Designing a minibinder against a DUF2917 domain

An exposed β-strand poses a double chemical problem. Its backbone offers hydrogen bonds only to a well-aligned partner, while its side chains present a mixture of oily and polar groups. The target here, a DUF2917 domain-containing protein from Deferribacterales (possibly one domain of it), offered two such strands to an 82-residue minibinder. All structures and binding outcomes below were predicted by computer, and none was measured.

Target sequence: MAELYSVIMNALKECAMKGKSLRMSLGKNKLVSLNGIKKASLICEKGKLWITGTKEGDIVVKSGETVSLFPLHSLVIQGGTESMFSMEIN

Starting binder: HLKRYYLNLKLSEPGVVEVTWDDVNPDGLAPGTEKTIRVIDKNGNERNIPGTVTDVDGTDVTVRFEAPASSDTLTYVFEFPD

The binder's first strand and the following loop paired with the target from Leu31 to Asn35, and its second strand paired with target Ser21 and Arg23. Each mutant was built from and compared with the baseline, the best design so far, and its mutations were kept only if it did better.

Mutating binder Glu18 to Trp left predicted affinity about the same. This second-strand position kept its backbone hydrogen bond to target Arg23, and the indole lay against target Arg23, Met24 and Met84. The extra contact brought no evident benefit.

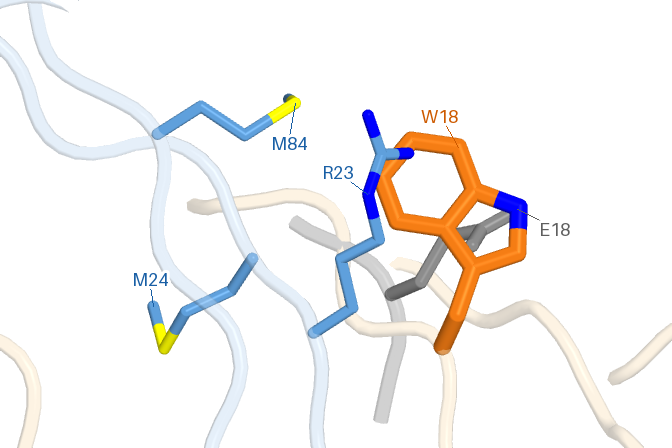
Glu18 to Trp, with the old side chain in gray, the new one in orange, and target Arg23, Met24 and Met84 in blue. Each close-up shows one of several predicted models, with close polar atoms joined by dashes; some don't hold up in repeat predictions, and the text doesn't count them.

Changing binder Leu7 to Phe and Val17 to Ile caused a large predicted loss. Leu7 had grazed target Leu22 and Leu34, while Val17 had rested on target Leu22 and Met24. The mutant could not be placed reliably, so crowding by the larger side chains was only a guess.

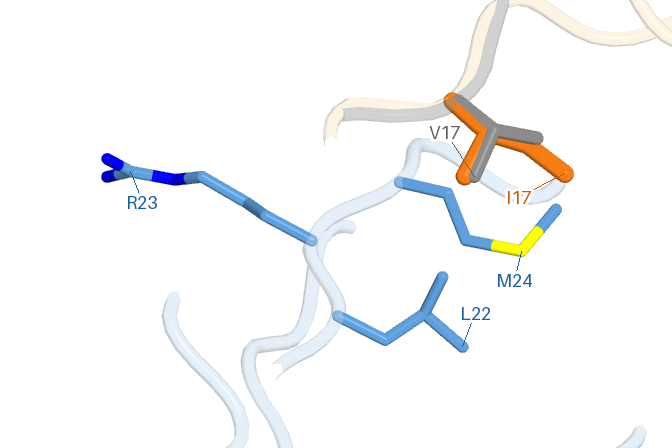
Val17 to Ile, overlaid on the baseline pose beside target Leu22, Arg23 and Met24.

Predicted affinity decreased when binder Tyr6 was mutated to Gln. Both residues made the same backbone hydrogen bond from the first strand to target Lys20, so the contacts did not explain the loss.

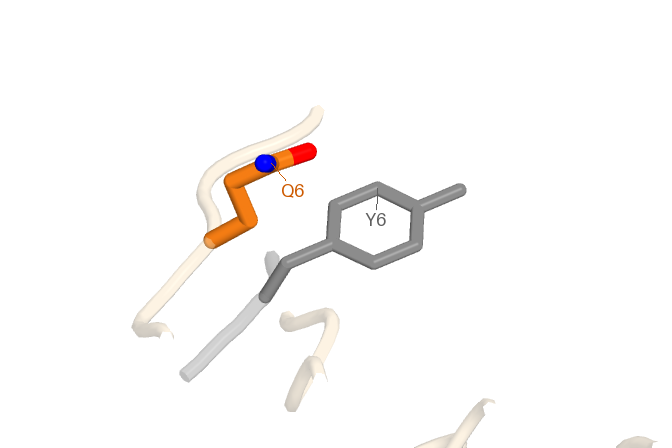
Tyr6 to Gln, with no target residue near enough to draw.

Binder Glu18 to Pro with Asp22 to His gave a large predicted loss. Glu18 had paired with the backbone of target Arg23, and Asp22 had touched target Lys18 and hydrogen-bonded to target Gly19. No dependable model of the complex emerged. Proline lacks an amide hydrogen and may have disrupted strand pairing, though it was not tested alone.

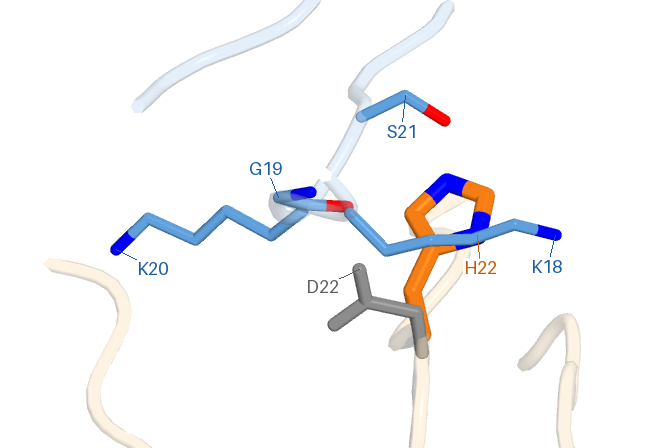
Asp22 to His, overlaid on the baseline pose beside target Lys18 through Ser21.

With binder Val17 to Trp, predicted affinity held steady. The ring kept valine's contacts with target Leu22 and Met24 and reached target Val32 and Leu34, while binder Leu7 and Val19 settled against Leu22. This hydrophobic patch apparently accepted more bulk without rewarding it.

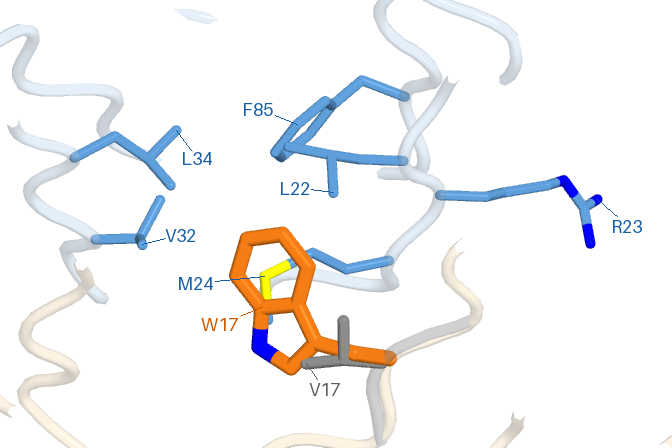
Val17 to Trp among target Leu22, Met24, Val32 and Leu34, with the old binder overlaid on the new pose.

Binder Lys10 to Thr with Asp22 to Ser made little difference to predicted affinity. Position 10 lost its side-chain contact with target Ser33 but kept their backbone hydrogen bond, and Ser22 only brushed target Lys18 and Gly19. Neither original side chain seemed essential.

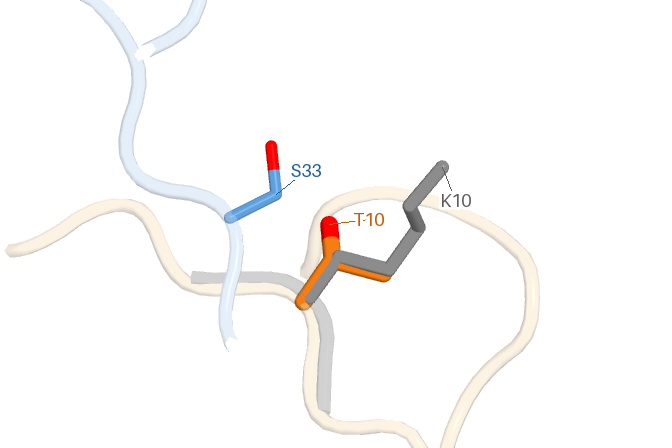
Lys10 to Thr beside target Ser33.

Combining binder Leu9 to Asn with Glu18 to Trp produced a predicted loss. Asn9, in the first strand, still met target Leu34, and Trp18 leaned on target Arg23 and Met84. Since Trp18 alone had been neutral, suspicion fell on the polar amide now facing a leucine.

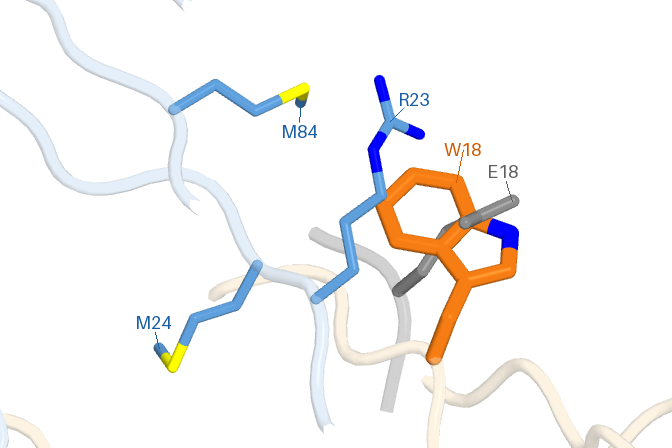
Glu18 to Trp beside target Arg23, Met24 and Met84.

Binder Leu9 to Asn on its own also decreased predicted affinity. Leucine had sat against target Leu34, whereas this mutant's placement was uncertain. Burying an amide costs it hydrogen bonds to water that a hydrocarbon neighbour cannot replace, which plausibly explained both Asn9 results.

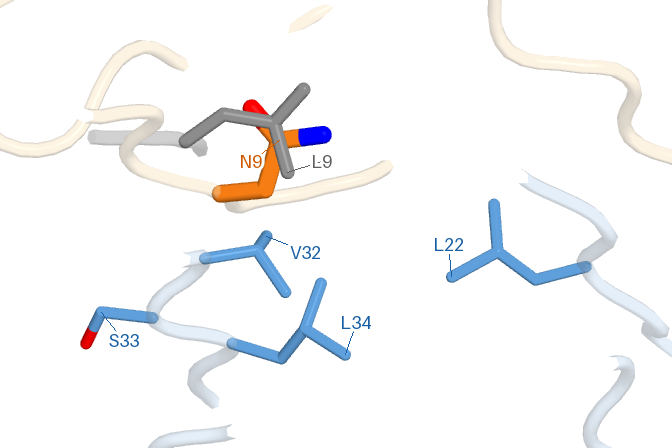
Leu9 to Asn near target Leu22, Val32, Ser33 and Leu34.

Mutating binder Val17 to Asn and Glu18 to Asp brought a predicted loss. Position 17 kept target Met24 but lost target Leu22, Asp18 preserved the backbone bond to target Arg23, and binder Tyr5 picked up target Lys20. A need for nonpolar surface at 17 would fit the tolerated tryptophan, but Asp18 may have contributed.

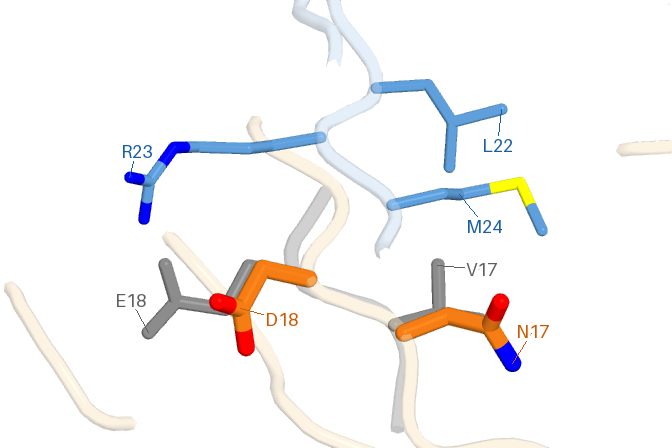
Val17 to Asn and Glu18 to Asp beside target Leu22, Arg23 and Met24.

Binder Lys10 to Ser with Ser12 to Ala lowered predicted affinity. Backbone pairing with target Ser33 and Leu31 survived, but both side-chain contacts disappeared, as did the hydrogen bond from the Ser12 hydroxyl to the Leu31 backbone. A new salt bridge between binder Glu13 and target Lys30 evidently did not compensate.

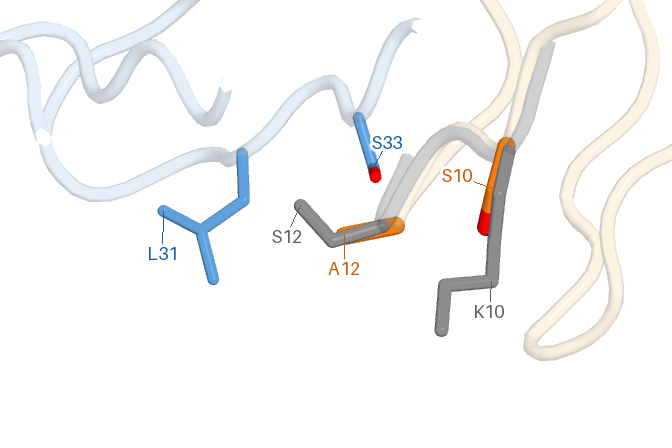
Lys10 to Ser and Ser12 to Ala beside target Leu31 and Ser33, with the old binder overlaid on the new pose.

At the same binder positions, Lys10 to Glu with Ser12 to Thr led to a predicted loss. Glutamate still touched target Ser33, and threonine kept serine's bonds to target Leu31. The unchanged contacts offered no explanation, leaving charge reversal and branching in the loop as possibilities.

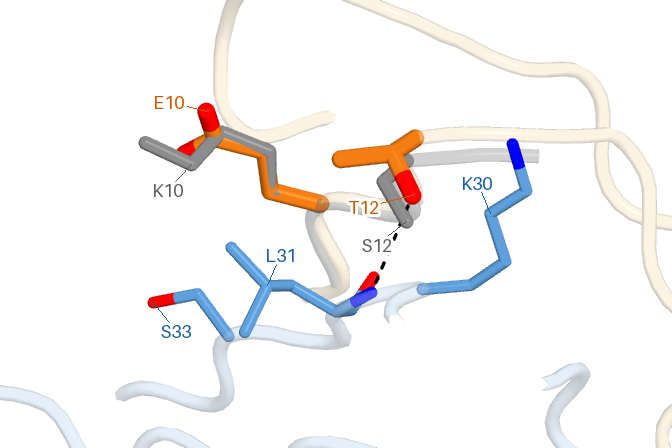
Lys10 to Glu and Ser12 to Thr near target Lys30, Leu31 and Ser33, with the old binder overlaid on the new pose.

Binder Val16 to Glu was neutral for predicted affinity. Valine had only skimmed target Arg23 and Met24, and glutamate did likewise, also brushing target Ser25. Elsewhere, binder Trp21 gained contact with target Met17. Position 16 was probably exposed enough to tolerate a charge.

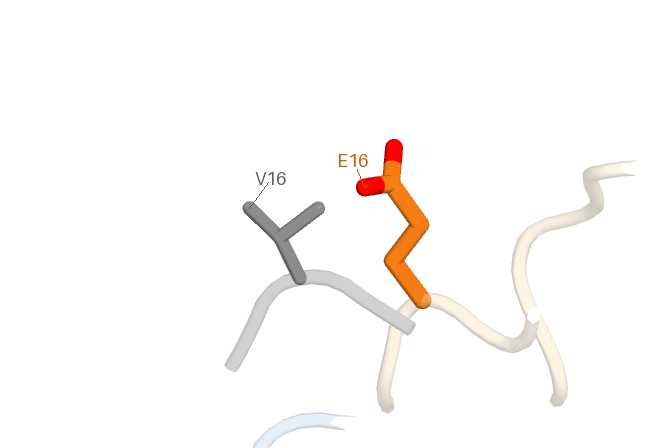
Val16 to Glu, with no target residue near enough to draw.

When binder Lys10 was mutated to Asn and Trp21 to Arg, predicted affinity decreased. The positions kept their respective contacts with target Ser33 and Lys20, and binder Leu9 added target Val32. Arginine beside a lysine may have been repelled, but the two mutations' effects could not be separated.

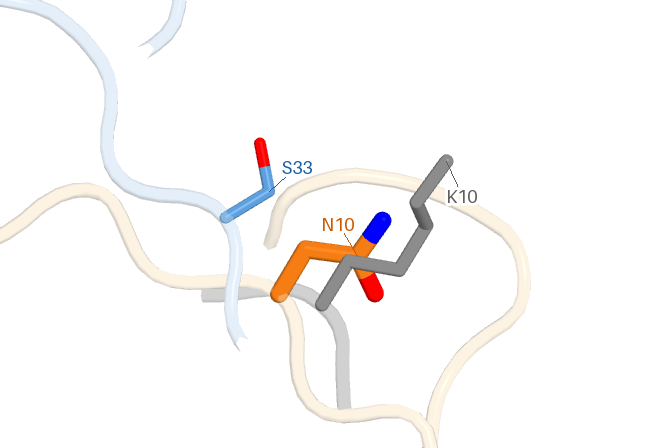
Lys10 to Asn beside target Ser33.

Binder Tyr6 to Pro with Gly15 to Lys yielded a predicted gain, and this mutant replaced the starting design as the baseline. Glycine, at the start of the second strand, had made no lasting contact. Lysine stretched along target Met24, Ser25 and Leu26 and hydrogen-bonded to Ser25, a role suited to a hydrocarbon stem with a polar tip. Pro6 gave up the backbone bond to target Lys20, while binder Asp22 gained backbone pairing with target Gly19. The lysine contacts were a plausible cause, although neither mutation was tested alone.

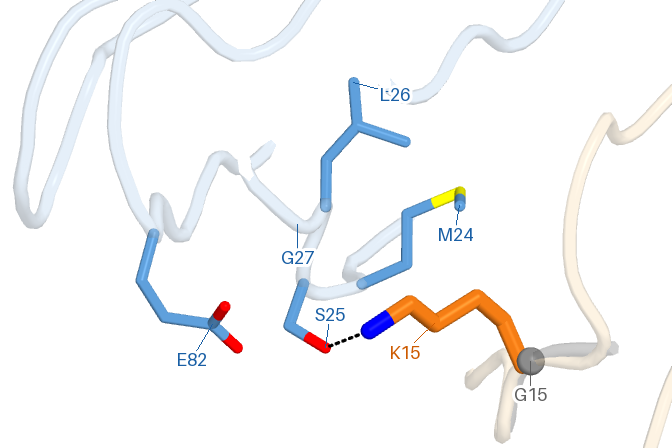
Gly15 to Lys beside target Met24, Ser25, Leu26, Gly27 and Glu82.

On this baseline, binder Leu11 to Phe with Glu18 to Tyr sharply decreased predicted affinity. Phe11 met target Met24 and Val32 as leucine had, and Tyr18 kept the backbone bond to target Arg23. Among other shifts, binder Lys15 lost target Leu26 and gained a bond to the backbone of target Ser25. Position 18 had earlier tolerated an aromatic ring, so a poor fit at 11 seemed likelier, though unproven.

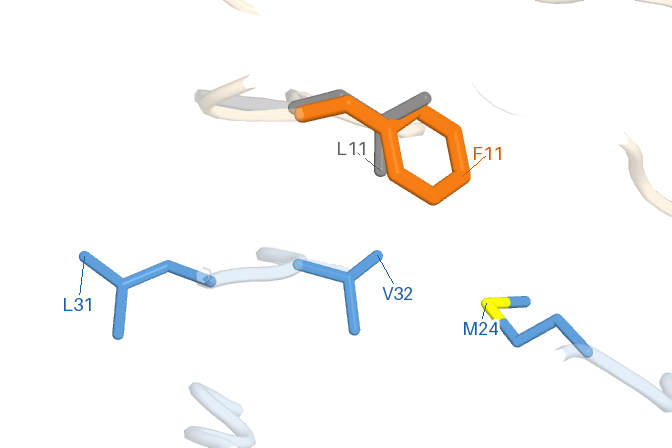
Leu11 to Phe near target Met24, Leu31 and Val32, with the old binder overlaid on the new pose.

Mutating binder Lys15 to Phe caused a large predicted loss. Lysine had lain along target Met24 through Leu26, but the mutant had no trustworthy bound arrangement. A rigid ring could not supply the hydrogen bond to target Ser25, and it may have fitted poorly where both glycine and flexible lysine had been accommodated.

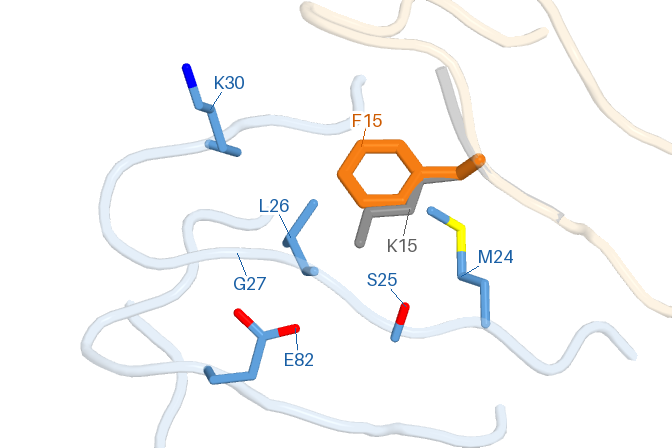
Lys15 to Phe, overlaid on the baseline pose near target Met24 through Gly27, Lys30 and Glu82.

Binder Leu9 to Met delivered a large predicted gain, and the mutant became the baseline. Where leucine had engaged target Leu34, methionine spanned both Val32 and Leu34. Its longer, unbranched side chain probably fitted this oily surface better, consistent with the losses for short, polar asparagine. The wider interface also shifted: binder Asn8 hydrogen-bonded to the backbone of Leu12 in the target's helix, and binder Thr20 paired with target Lys20. Binder Trp21 moved off Lys20, and binder Asp22 lost its backbone pairing with target Gly19.

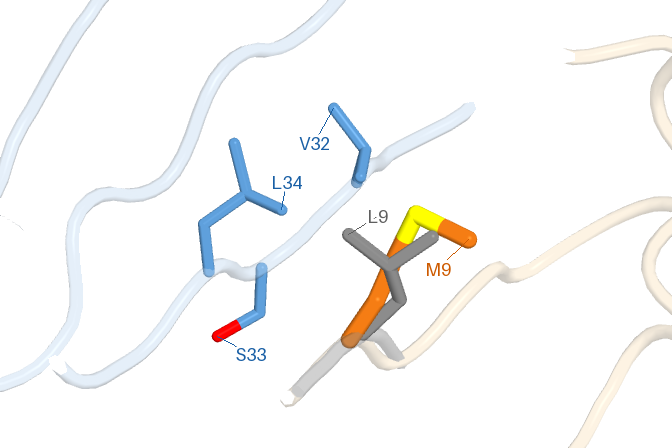
Leu9 to Met beside target Val32, Ser33 and Leu34, with the old binder overlaid on the new pose.

Binder Lys10 to Asn with Trp21 to Ala resulted in a predicted loss. Tryptophan had covered target Met17, Lys18 and Gly19, a loop that alanine scarcely reached, and Asn10 kept only the backbone bond to target Ser33. Binder Thr20 lost hydrogen bonds to target Lys20 and Ser21, and new contacts, including a salt bridge from binder Glu18 to target Arg23, did not make up the difference. Removing the indole plausibly mattered, but both mutants lacking it also carried Asn10.

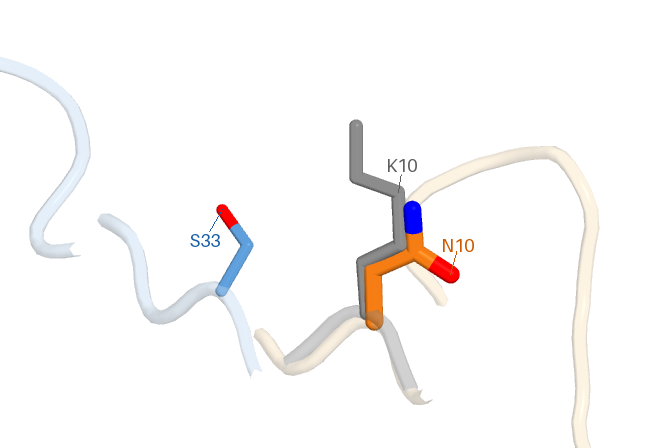
Lys10 to Asn next to target Ser33.

Changing binder Glu46 to Gln left predicted affinity essentially unchanged. From the fourth strand, glutamate had both rested against and hydrogen-bonded to Tyr5 in the target's helix. Glutamine kept only the hydrogen bond, suggesting that the charge was dispensable.

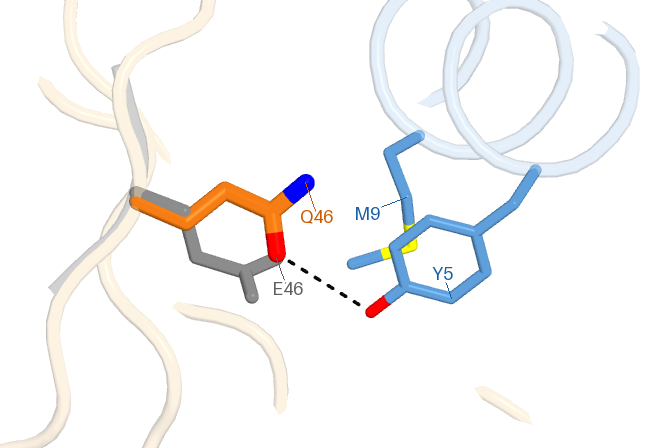
Glu46 to Gln near target Tyr5 and Met9.

The best design carried Tyr6 to Pro, Leu9 to Met and Gly15 to Lys. It showed a large predicted gain over the start, and its interface was modelled with confidence.

Final binder: HLKRYPLNMKLSEPKVVEVTWDDVNPDGLAPGTEKTIRVIDKNGNERNIPGTVTDVDGTDVTVRFEAPASSDTLTYVFEFPD

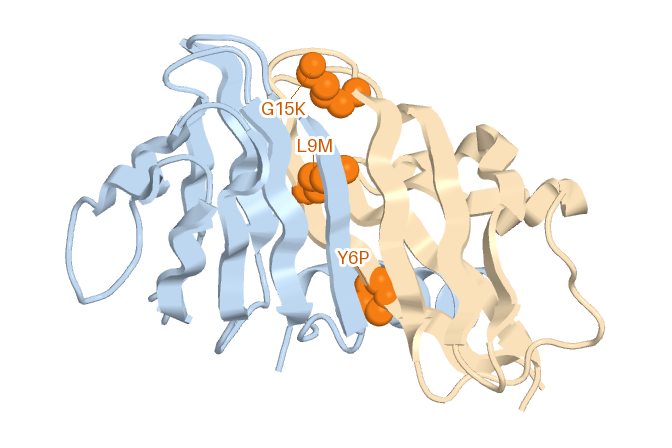
The whole final complex, with the target in pale blue, the binder in pale orange and the mutated side chains as orange spheres.

Overall, the predictions favored a binder that paired with both target strands, using the backbones of binder positions 8, 10 and 12 against target Asn35, Ser33 and Leu31, and those of 18 and 20 against target Arg23, Ser21 and Lys20. Between these strands they favored nonpolar side chains: above all, flexible methionine at binder position 9 against target Val32 and Leu34, then leucine at 11 and valine or tryptophan at 17. At the edges, the favored binder had Lys15 along target Met24 through Leu26 (introduced with Pro6), a small hydroxyl side chain at 12 and a broad ring at 21, although the evidence for the last two came from double mutants. Binder positions 16 and 46 tolerated a change of charge.

The predictions argued most directly against asparagine at binder position 9 and phenylalanine at 15, and against glutamine at 6 for unclear reasons. More tentatively, they disfavored phenylalanine at 7 or 11, a polar side chain at 17, and proline at 18, where the backbone paired with the target.